# Reading an interface: a minibinder for YsnE

The target is the putative N-acetyltransferase YsnE, or possibly one domain of it: MKIQEEDPGTDDVHALLLEHLADMHSHSPPESTHALDMVALRNPDITFWSVRDEGVLQGCGALKQLDAESAEIKSMKTAPAHLRKGVAQLLLSHMLEVAKTRGLKYLLLETGTPEAFTPARQLYARHGFVECEPFADYKLDPYSVFMRCDVAAV

The starting minibinder has 91 residues: QKVMSEEEFLEKMEKELVKRYLKYKKKIKKSAKKNGESDSETEKRLDKLSRYAVDFLFDLWDLYNKNNGEITKDLIESEFKRFDEFLEKMQ

Here is the predicted structure of the unmutated complex.
């Protein structure tokens, strides 16, 4: 499996991102919208990676620069046919290394409180993420968990 | 004509887009099985559906910004009606 930075504009990446949006929508209340995450991927502050095995898309993730010291992990998705192959762990470890190279102090993310998001929360906790207050433009939401990682501690 | 709040717009945009994506994804898979389509052919059709849906999402967001967030429920419903007609033609 290879991680590469790429433009999220290919048909297979669009399909994966739409599946991610649909999944988040089905497991979140109506007021917890995720459509802006899709449009945000065109933002130049975003770096997007895919994981491919012999050209076949396995998963993706993005990093949005928030300020000089922090970035947000966004759009973490593993294709359903490639679950339990360590794709999410590979992406997360890679983004932590990128954060160290960029001299960032913090990585942040938002994830869901429903049971469907428990594996994601456990993965992030294993990599040094702890719950924190909402960041950037996020508001307190009973269906969202906000997490932060101190990059130097991992 | 009642202008939706940003929250109402975002909720409606996401709900209606996801509903159509899932509906037409199911239609494509069902017709592919009925017609003996190869997995490769079916995947290409599903990828195109995803492109259509993503392009429409971006078009709606551009429309929202072009109108300075002043989008009515009737306007967004009209846009989704046009998207439905487009998707039916692409069957």
């Amino acid at each position: 499996m290879k991680i590469q930075e790429e433009d999220p504009g290919t048909d297979d990446v669009h399909a994966l991102l739409l599946e991610h949006l649909a999944d988040m929508h089905s497991h979140s209340p109506p007021e917890s919208t995720h459509a802006l995450d899709m449009v945000a991927l065109r933002n130049p502050d975003i770096t997007f990676w895919s994981v491919r095995d012999e050209g076949v898309l396995q998963g993706c993730g993005a990093l949005k620069q928030l300020d000089a010291e922090s970035a947000e992990i966004k759009s973490m998705k593993t294709a359903p046919a490639h679950l339990r192959k360590g794709v999410a762990q590979l992406l997360l470890s890679h983004m932590l290394e990128v954060a160290k190279t960029r001299g960032l102090k913090y990585l942040l993310l938002e994830t869901g409180t429903p049971e469907a998001f428990t594996p994601a929360r456990q993965l992030y906790a294993r990599h040094g993420f702890v719950e924190c207050e909402p960041f950037a433009d996020y508001k307190l939401d009973p269906y969202s968990v906000f997490m932060r990682c101190d990059v130097a501690a991992v | 004509q009642k202008v939706m709040s940003e929250e109402e717009f975002l909720e409606k945009m996401e709900k209606e887009l996801v509903k159509r994506y899932l509906k037409y994804k199911k239609k494509i898979k069902k017709s592919a099985k009925k017609n003996g389509e190869s997995d490769s052919e079916t995947e290409k059709r599903l990828d195109k559906l995803s492109r259509y849906a993503v392009d429409f999402l971006f078009d709606l967001w551009d429309l929202y910004n072009k109108n300075n967030g002043e989008i009515t429920k009737d306007l967004i419903e009209s846009e989704f009606k046009r998207f439905d007609e487009f998707l039916e033609k692409m069957q």

The target site comprises a helical stretch from Asp11 to His25, a loop from Pro30 to His34, and helical residues from Ala35 to Arg42. The binder faces it with two helices.

All structures and outcomes here come from computation, not from experiment. Each mutant carries replacements in the binder and is compared with the template, the best design so far.

## 1. Positions 11 and 58

What happens with glutamate 11 to asparagine and phenylalanine 58 to tyrosine? The mutant scores far below the template. Binder Glu11, in helix 1, lies against target Pro30, Glu31 and Thr33, while Phe58, in helix 2, meets target Val39 and Arg42. The mutant cannot be placed reliably, and either replacement could be responsible.

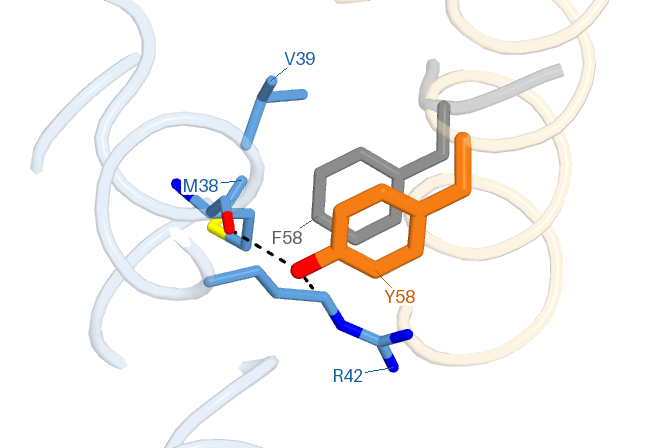
Phenylalanine 58 to tyrosine (old side chain gray, new orange), with target Met38, Val39 and Arg42 in blue. Only one of the repeated predictions is pictured each time, with dashes for its possible hydrogen bonds; only those that persist from model to model count as bonds in the text.

## 2. Position 21

How does tyrosine 21 to phenylalanine fare? It is a poorer predicted binder. The helix 1 ring still touches target Leu18 and Glu19 and adds Ala22, but cannot hydrogen-bond to Glu19 without its hydroxyl. That loss may outweigh a new salt bridge between binder Asp62 and target Arg42.

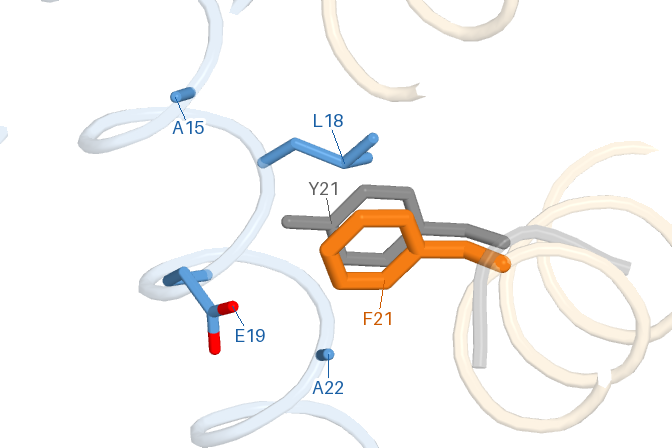
Tyrosine 21 to phenylalanine, near target Leu18, Glu19 and Ala22.

## 3. Position 14

What does glutamate 14 to threonine do? Predicted binding is much weaker. From helix 1, the glutamate hydrogen-bonds to target His25 and the backbone of His34 and Ala35. No dependable complex emerges with threonine, which is probably too short to reach those partners.

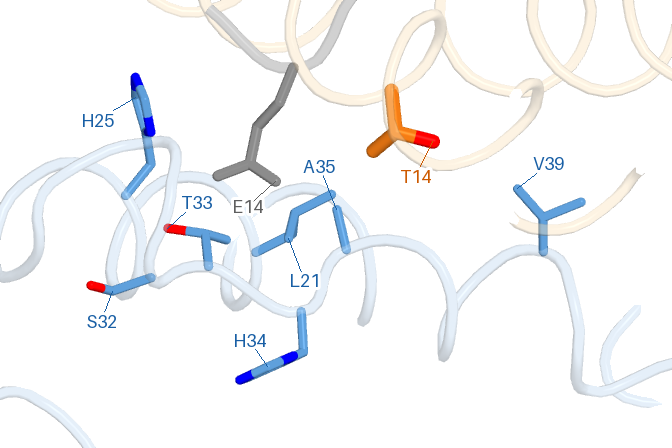
Glutamate 14 to threonine, near target His25, His34 and Ala35.

## 4. Position 10

And leucine 10 to methionine? It underperforms badly in silico. The leucine, in helix 1, rests on target Thr33 and Leu36. Methionine is also hydrophobic, yet the mutant's position is uncertain, so the branched shape may matter.

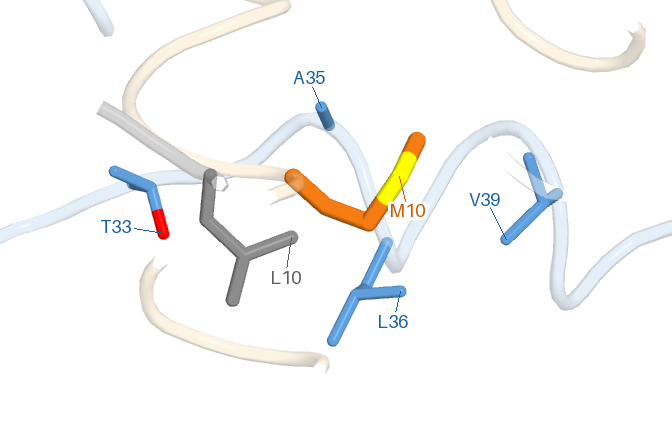
Leucine 10 to methionine, overlaid on the earlier pose, near target Thr33 and Leu36.

## 5. Positions 11 and 15

What follows from glutamate 11 to proline with lysine 15 to tyrosine? The mutant scores below the template. Both new helix 1 residues touch target Pro30, but position 11 leaves Glu31 and Thr33, and binder Glu14 loses its hydrogen bond to target His25. Proline may distort the helix, though its effect cannot be separated from the tyrosine's.

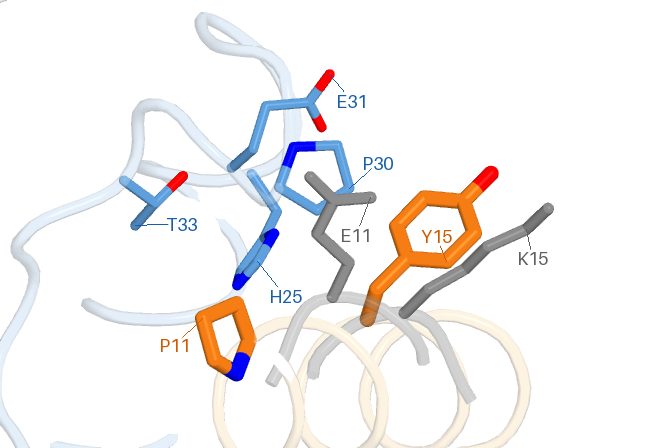
Glutamate 11 to proline and lysine 15 to tyrosine, near target His25, Pro30, Glu31 and Thr33.

## 6. Position 17

Where does leucine 17 to phenylalanine lead? The mutant is predicted to bind more weakly. The leucine, in helix 1, only grazes target Leu21, whereas the ring settles against Leu18 and Leu21. However, binder Leu10 loses target Leu36, and binder Tyr21 no longer lies against target Glu19. The local gain seems to cost contact elsewhere.

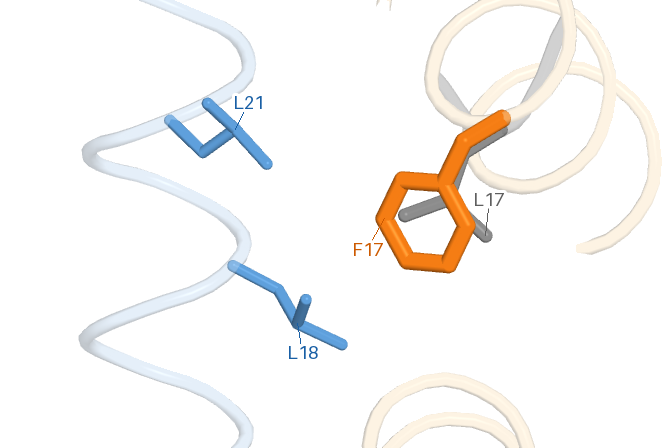
Leucine 17 to phenylalanine, near target Leu18 and Leu21.

## 7. Position 50

What about serine 50 to asparagine? This is a much poorer predicted binder. The serine, in helix 2, fits against target His14 and Ala15. Asparagine hydrogen-bonds to the Ala15 backbone but gives up His14, while helix 1 loses contacts with target Pro30 and Thr33. The larger side chain may shift the whole binder.

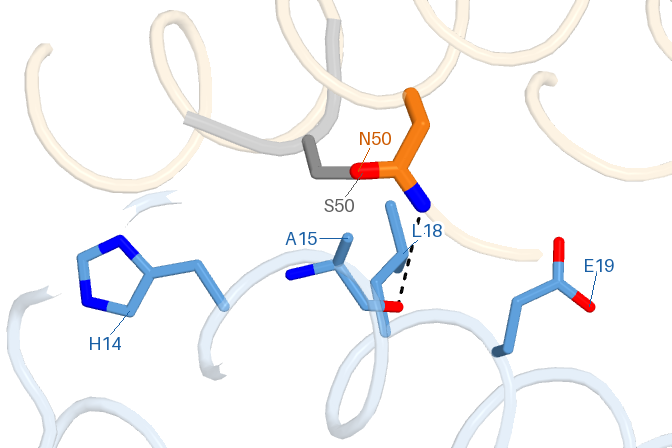
Serine 50 to asparagine, near target His14 and Ala15.

## 8. Positions 11 and 21

How do glutamate 11 to lysine and tyrosine 21 to asparagine perform together? They score far below the template. Lysine removes a like-charge pairing with target Glu31, but asparagine takes away the ring covering target Leu18. With no trustworthy model of the complex, the blame cannot be divided.

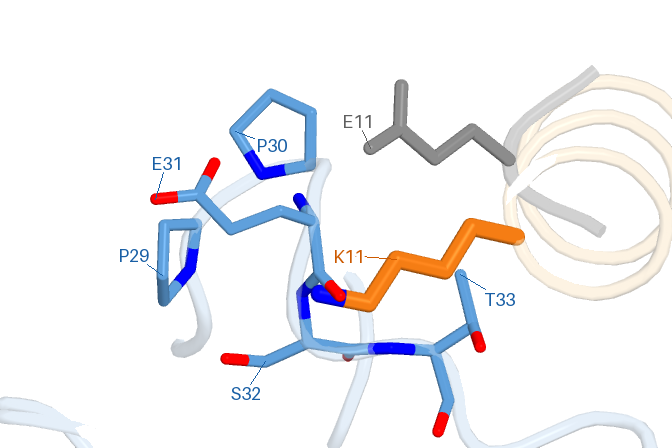
Glutamate 11 to lysine, overlaid on the earlier pose, near target Pro30, Glu31 and Thr33.

## 9. Positions 22 and 58

What comes of leucine 22 to glutamate with phenylalanine 58 to isoleucine? The mutant underperforms in silico. Position 22, in helix 1, trades a faint touch on target Ala22 for a negative charge near target Glu19. Binder Ile58 keeps target Arg42 but loses Val39. Both repulsion and reduced packing could contribute.

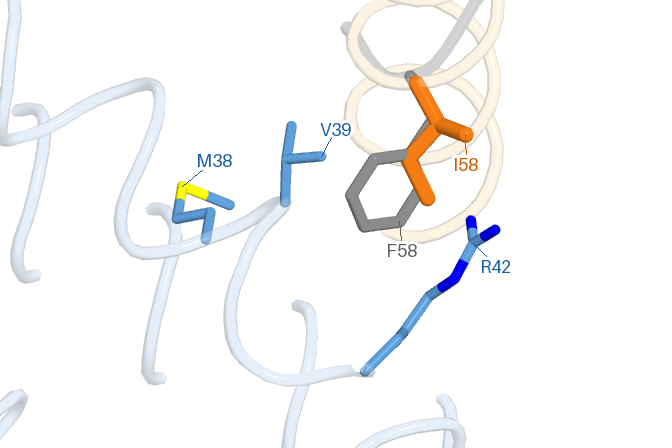
Phenylalanine 58 to isoleucine, near target Val39 and Arg42.

## 10. Positions 47 and 54

What if we combine aspartate 47 to proline and valine 54 to glutamate? Predicted binding weakens sharply. These helix 2 residues originally meet target Asp11 and His14, respectively, and the mutant finds no convincing placement. Proline can disrupt a helix and a buried charge is costly, so both are suspects.

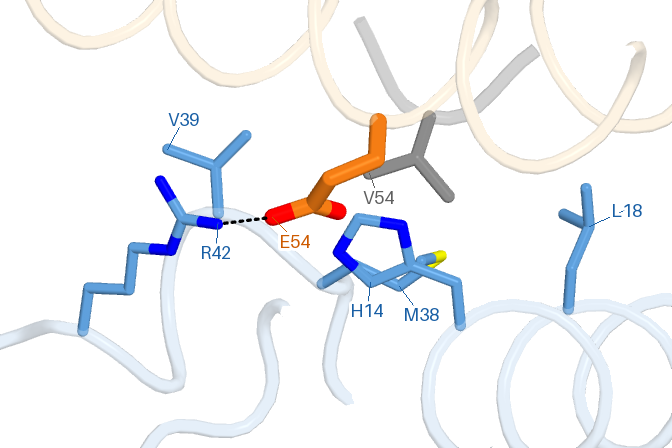
Valine 54 to glutamate, near target His14, Leu18 and Met38.

## 11. Positions 10 and 58

What do leucine 10 to phenylalanine and phenylalanine 58 to threonine yield? A far poorer predicted binder results, with an uncertain docking position. The new ring may crowd target Thr33 and Leu36, while threonine offers less nonpolar surface to target Val39.

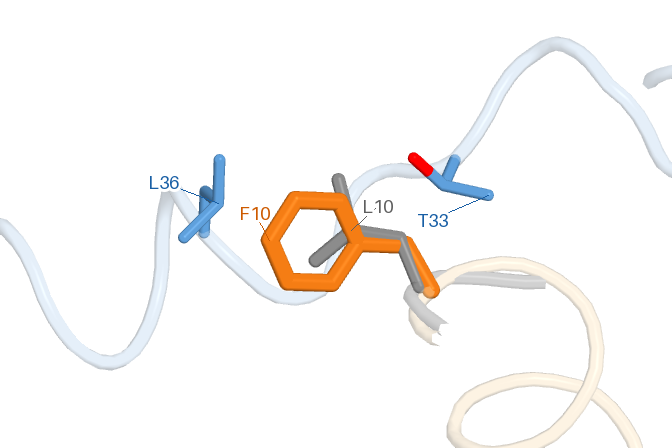
Leucine 10 to phenylalanine, overlaid on the earlier pose, near target Thr33 and Leu36.

## 12. Position 54

What is the effect of valine 54 to glutamine? The mutant falls far below the template in silico. The valine sits against target His14, and with glutamine the complex is no longer well defined. This spot probably needs a compact, nonpolar side chain.

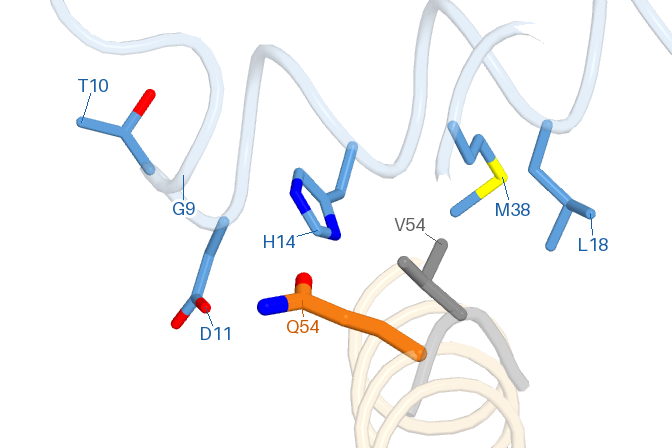
Valine 54 to glutamine, near target His14, Leu18 and Met38.

## 13. Positions 14 and 18

How about glutamate 14 to leucine with valine 18 to leucine? The mutant is predicted to bind much more weakly. Leucine cannot make the hydrogen bonds of binder Glu14, and may be too bulky where Val18, also in helix 1, meets target Leu21, Ala22 and His25. No reliable structure tells these effects apart.

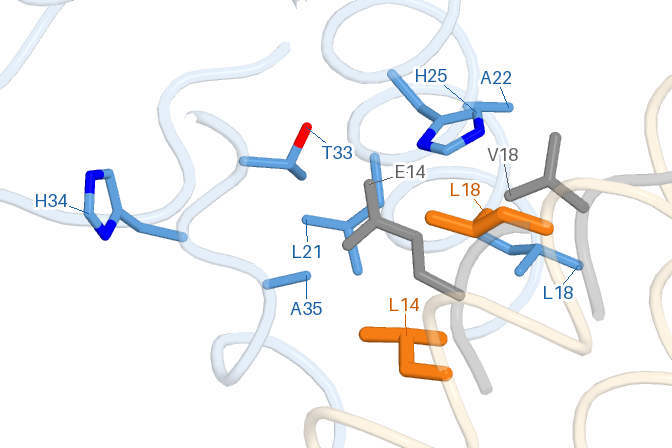
Glutamate 14 to leucine and valine 18 to leucine, near target Leu21, Ala22, His25 and His34.

## 14. Position 21

What does tyrosine 21 to isoleucine bring? It underperforms by a wide margin in silico. Both the ring against target Leu18 and the hydroxyl bonded to Glu19 are gone, and the binding geometry becomes doubtful. Since phenylalanine costs less, the ring itself seems to matter.

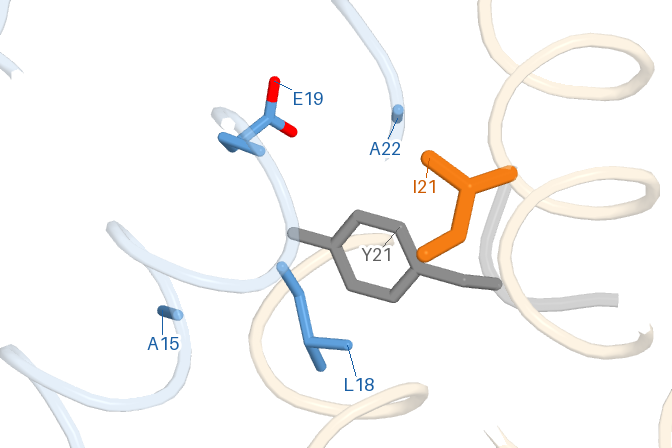
Tyrosine 21 to isoleucine, near target Leu18 and Glu19.

## 15. Positions 10 and 54

And leucine 10 to phenylalanine with valine 54 to histidine? This mutant scores far below the template. It puts rings where smaller side chains meet target Thr33, Leu36 and His14, and no credible arrangement results. Crowding at either position is plausible.

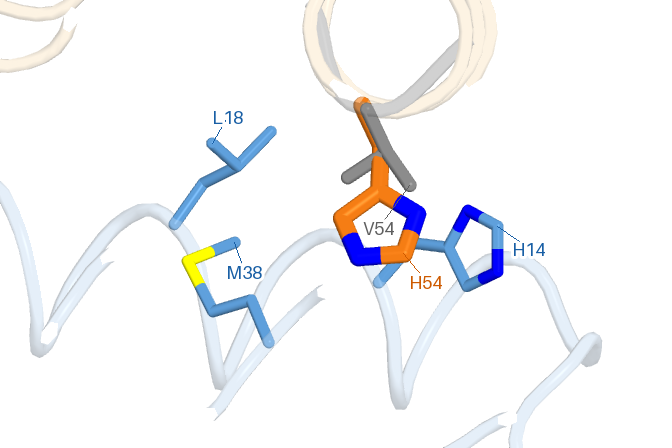
Valine 54 to histidine, near target His14, Leu18 and Met38.

## 16. Position 47

What happens with aspartate 47 to leucine? The mutant outperforms the template in silico and takes its place. The aspartate lies against target Asp11, whereas leucine just brushes Asp11, Asp12 and Ala15. Removing a negative charge from this acidic patch, with a residue that suits a helix, probably helps. Binder Asp62 also gains a salt bridge to target Arg42.

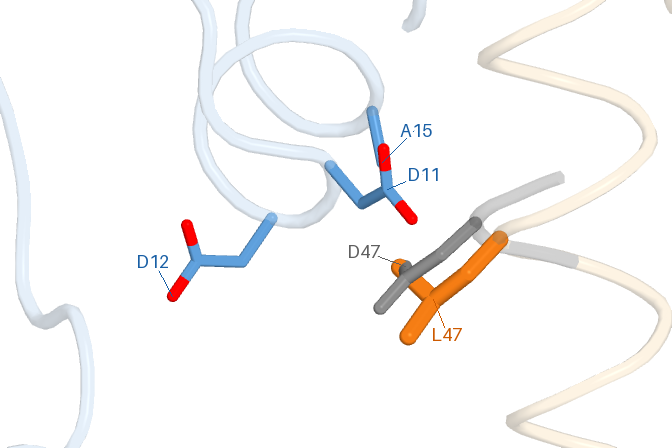
Aspartate 47 to leucine, near target Asp11, Asp12 and Ala15.

## 17. Positions 17 and 58

What do leucine 17 to phenylalanine and phenylalanine 58 to leucine do together? The mutant is predicted to bind more tightly and becomes the template, retaining Leu47. Binder Phe17 turns light contacts with target Leu18 and Leu21 into firm ones, and binder Leu58 keeps target Val39 and Arg42. The salt bridge to Arg42 disappears, as does the packing of binder Tyr21 against target Glu19. Phe17 alone underperforms in the starting design, so context may matter, but neither replacement can take sole credit.

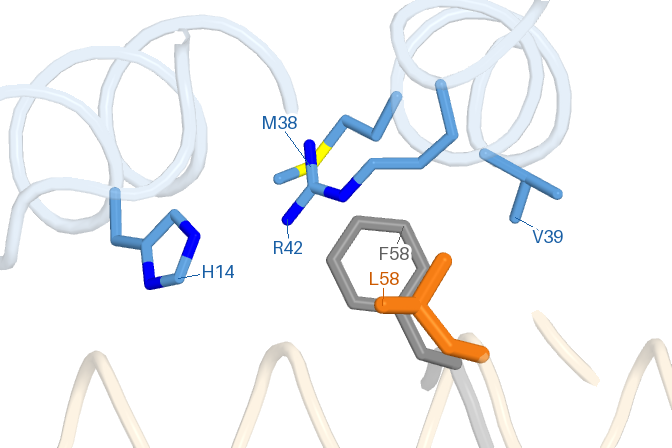
Phenylalanine 58 to leucine, near target Val39 and Arg42.

## 18. Position 17

How does phenylalanine 17 to tyrosine compare? It is a far poorer predicted binder. The ring leaves target Leu18 and hardly reaches Leu21, while binder Glu14 loses target Leu21 and binder Ser50 loses target His14. The hydroxyl probably suits this hydrophobic patch poorly.

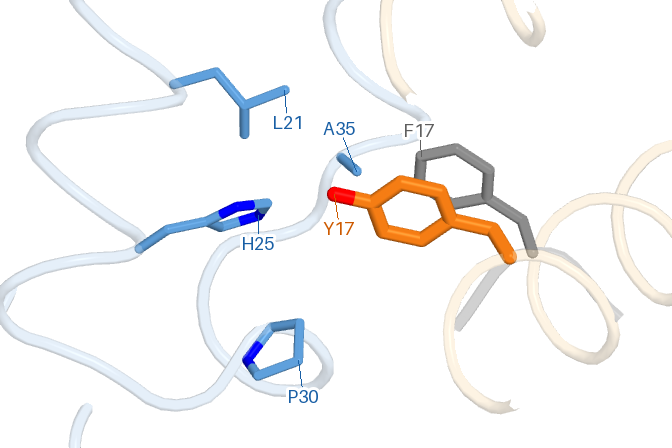
Phenylalanine 17 to tyrosine, with the old binder overlaid on the new pose, near target Leu21 and His25.

## What the target wants

The best design is mutant 17, which carries Phe17, Leu47 and Leu58, has a confidently modelled interface and scores far above the start: QKVMSEEEFLEKMEKEFVKRYLKYKKKIKKSAKKNGESDSETEKRLLKLSRYAVDFLLDLWDLYNKNNGEITKDLIESEFKRFDEFLEKMQ

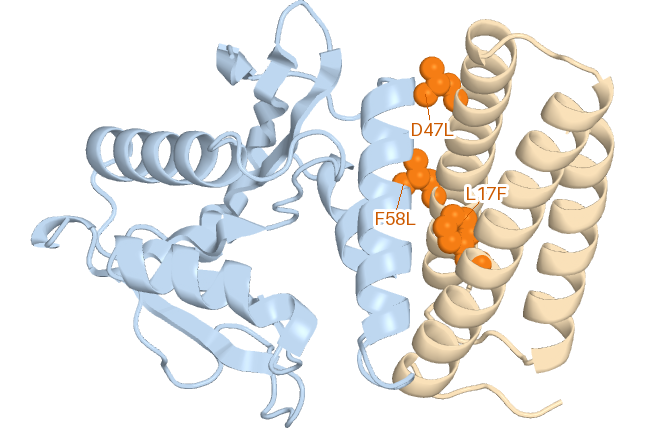
The final complex, with the target pale blue, the binder pale orange and side chains that differ from the start as orange spheres.

In helix 1, the predictions favor Glu14 for hydrogen bonds to target His25 and the His34 and Ala35 backbone, Leu10 against target Thr33 and Leu36, and Tyr21 over target Leu18. Binder Phe17 suits target Leu18 and Leu21 when accompanied by Leu47 and Leu58.

In helix 2, they favor uncharged Leu47 beside target Asp11 and Asp12, small Ser50 and Val54 against target His14, and Leu58 against target Val39 and Arg42. Binder Arg51 forms a salt bridge with target Asp11, and binder Trp61 covers target Leu36 and Val39, though neither is tested by replacement.

The predictions argue against shortening binder Glu14, reshaping Leu10, adding a hydroxyl to Phe17, removing the ring of Tyr21, or putting larger polar side chains at 50 and 54. Helix prolines and acids facing target acids also look unpromising, although those replacements appear only in pairs.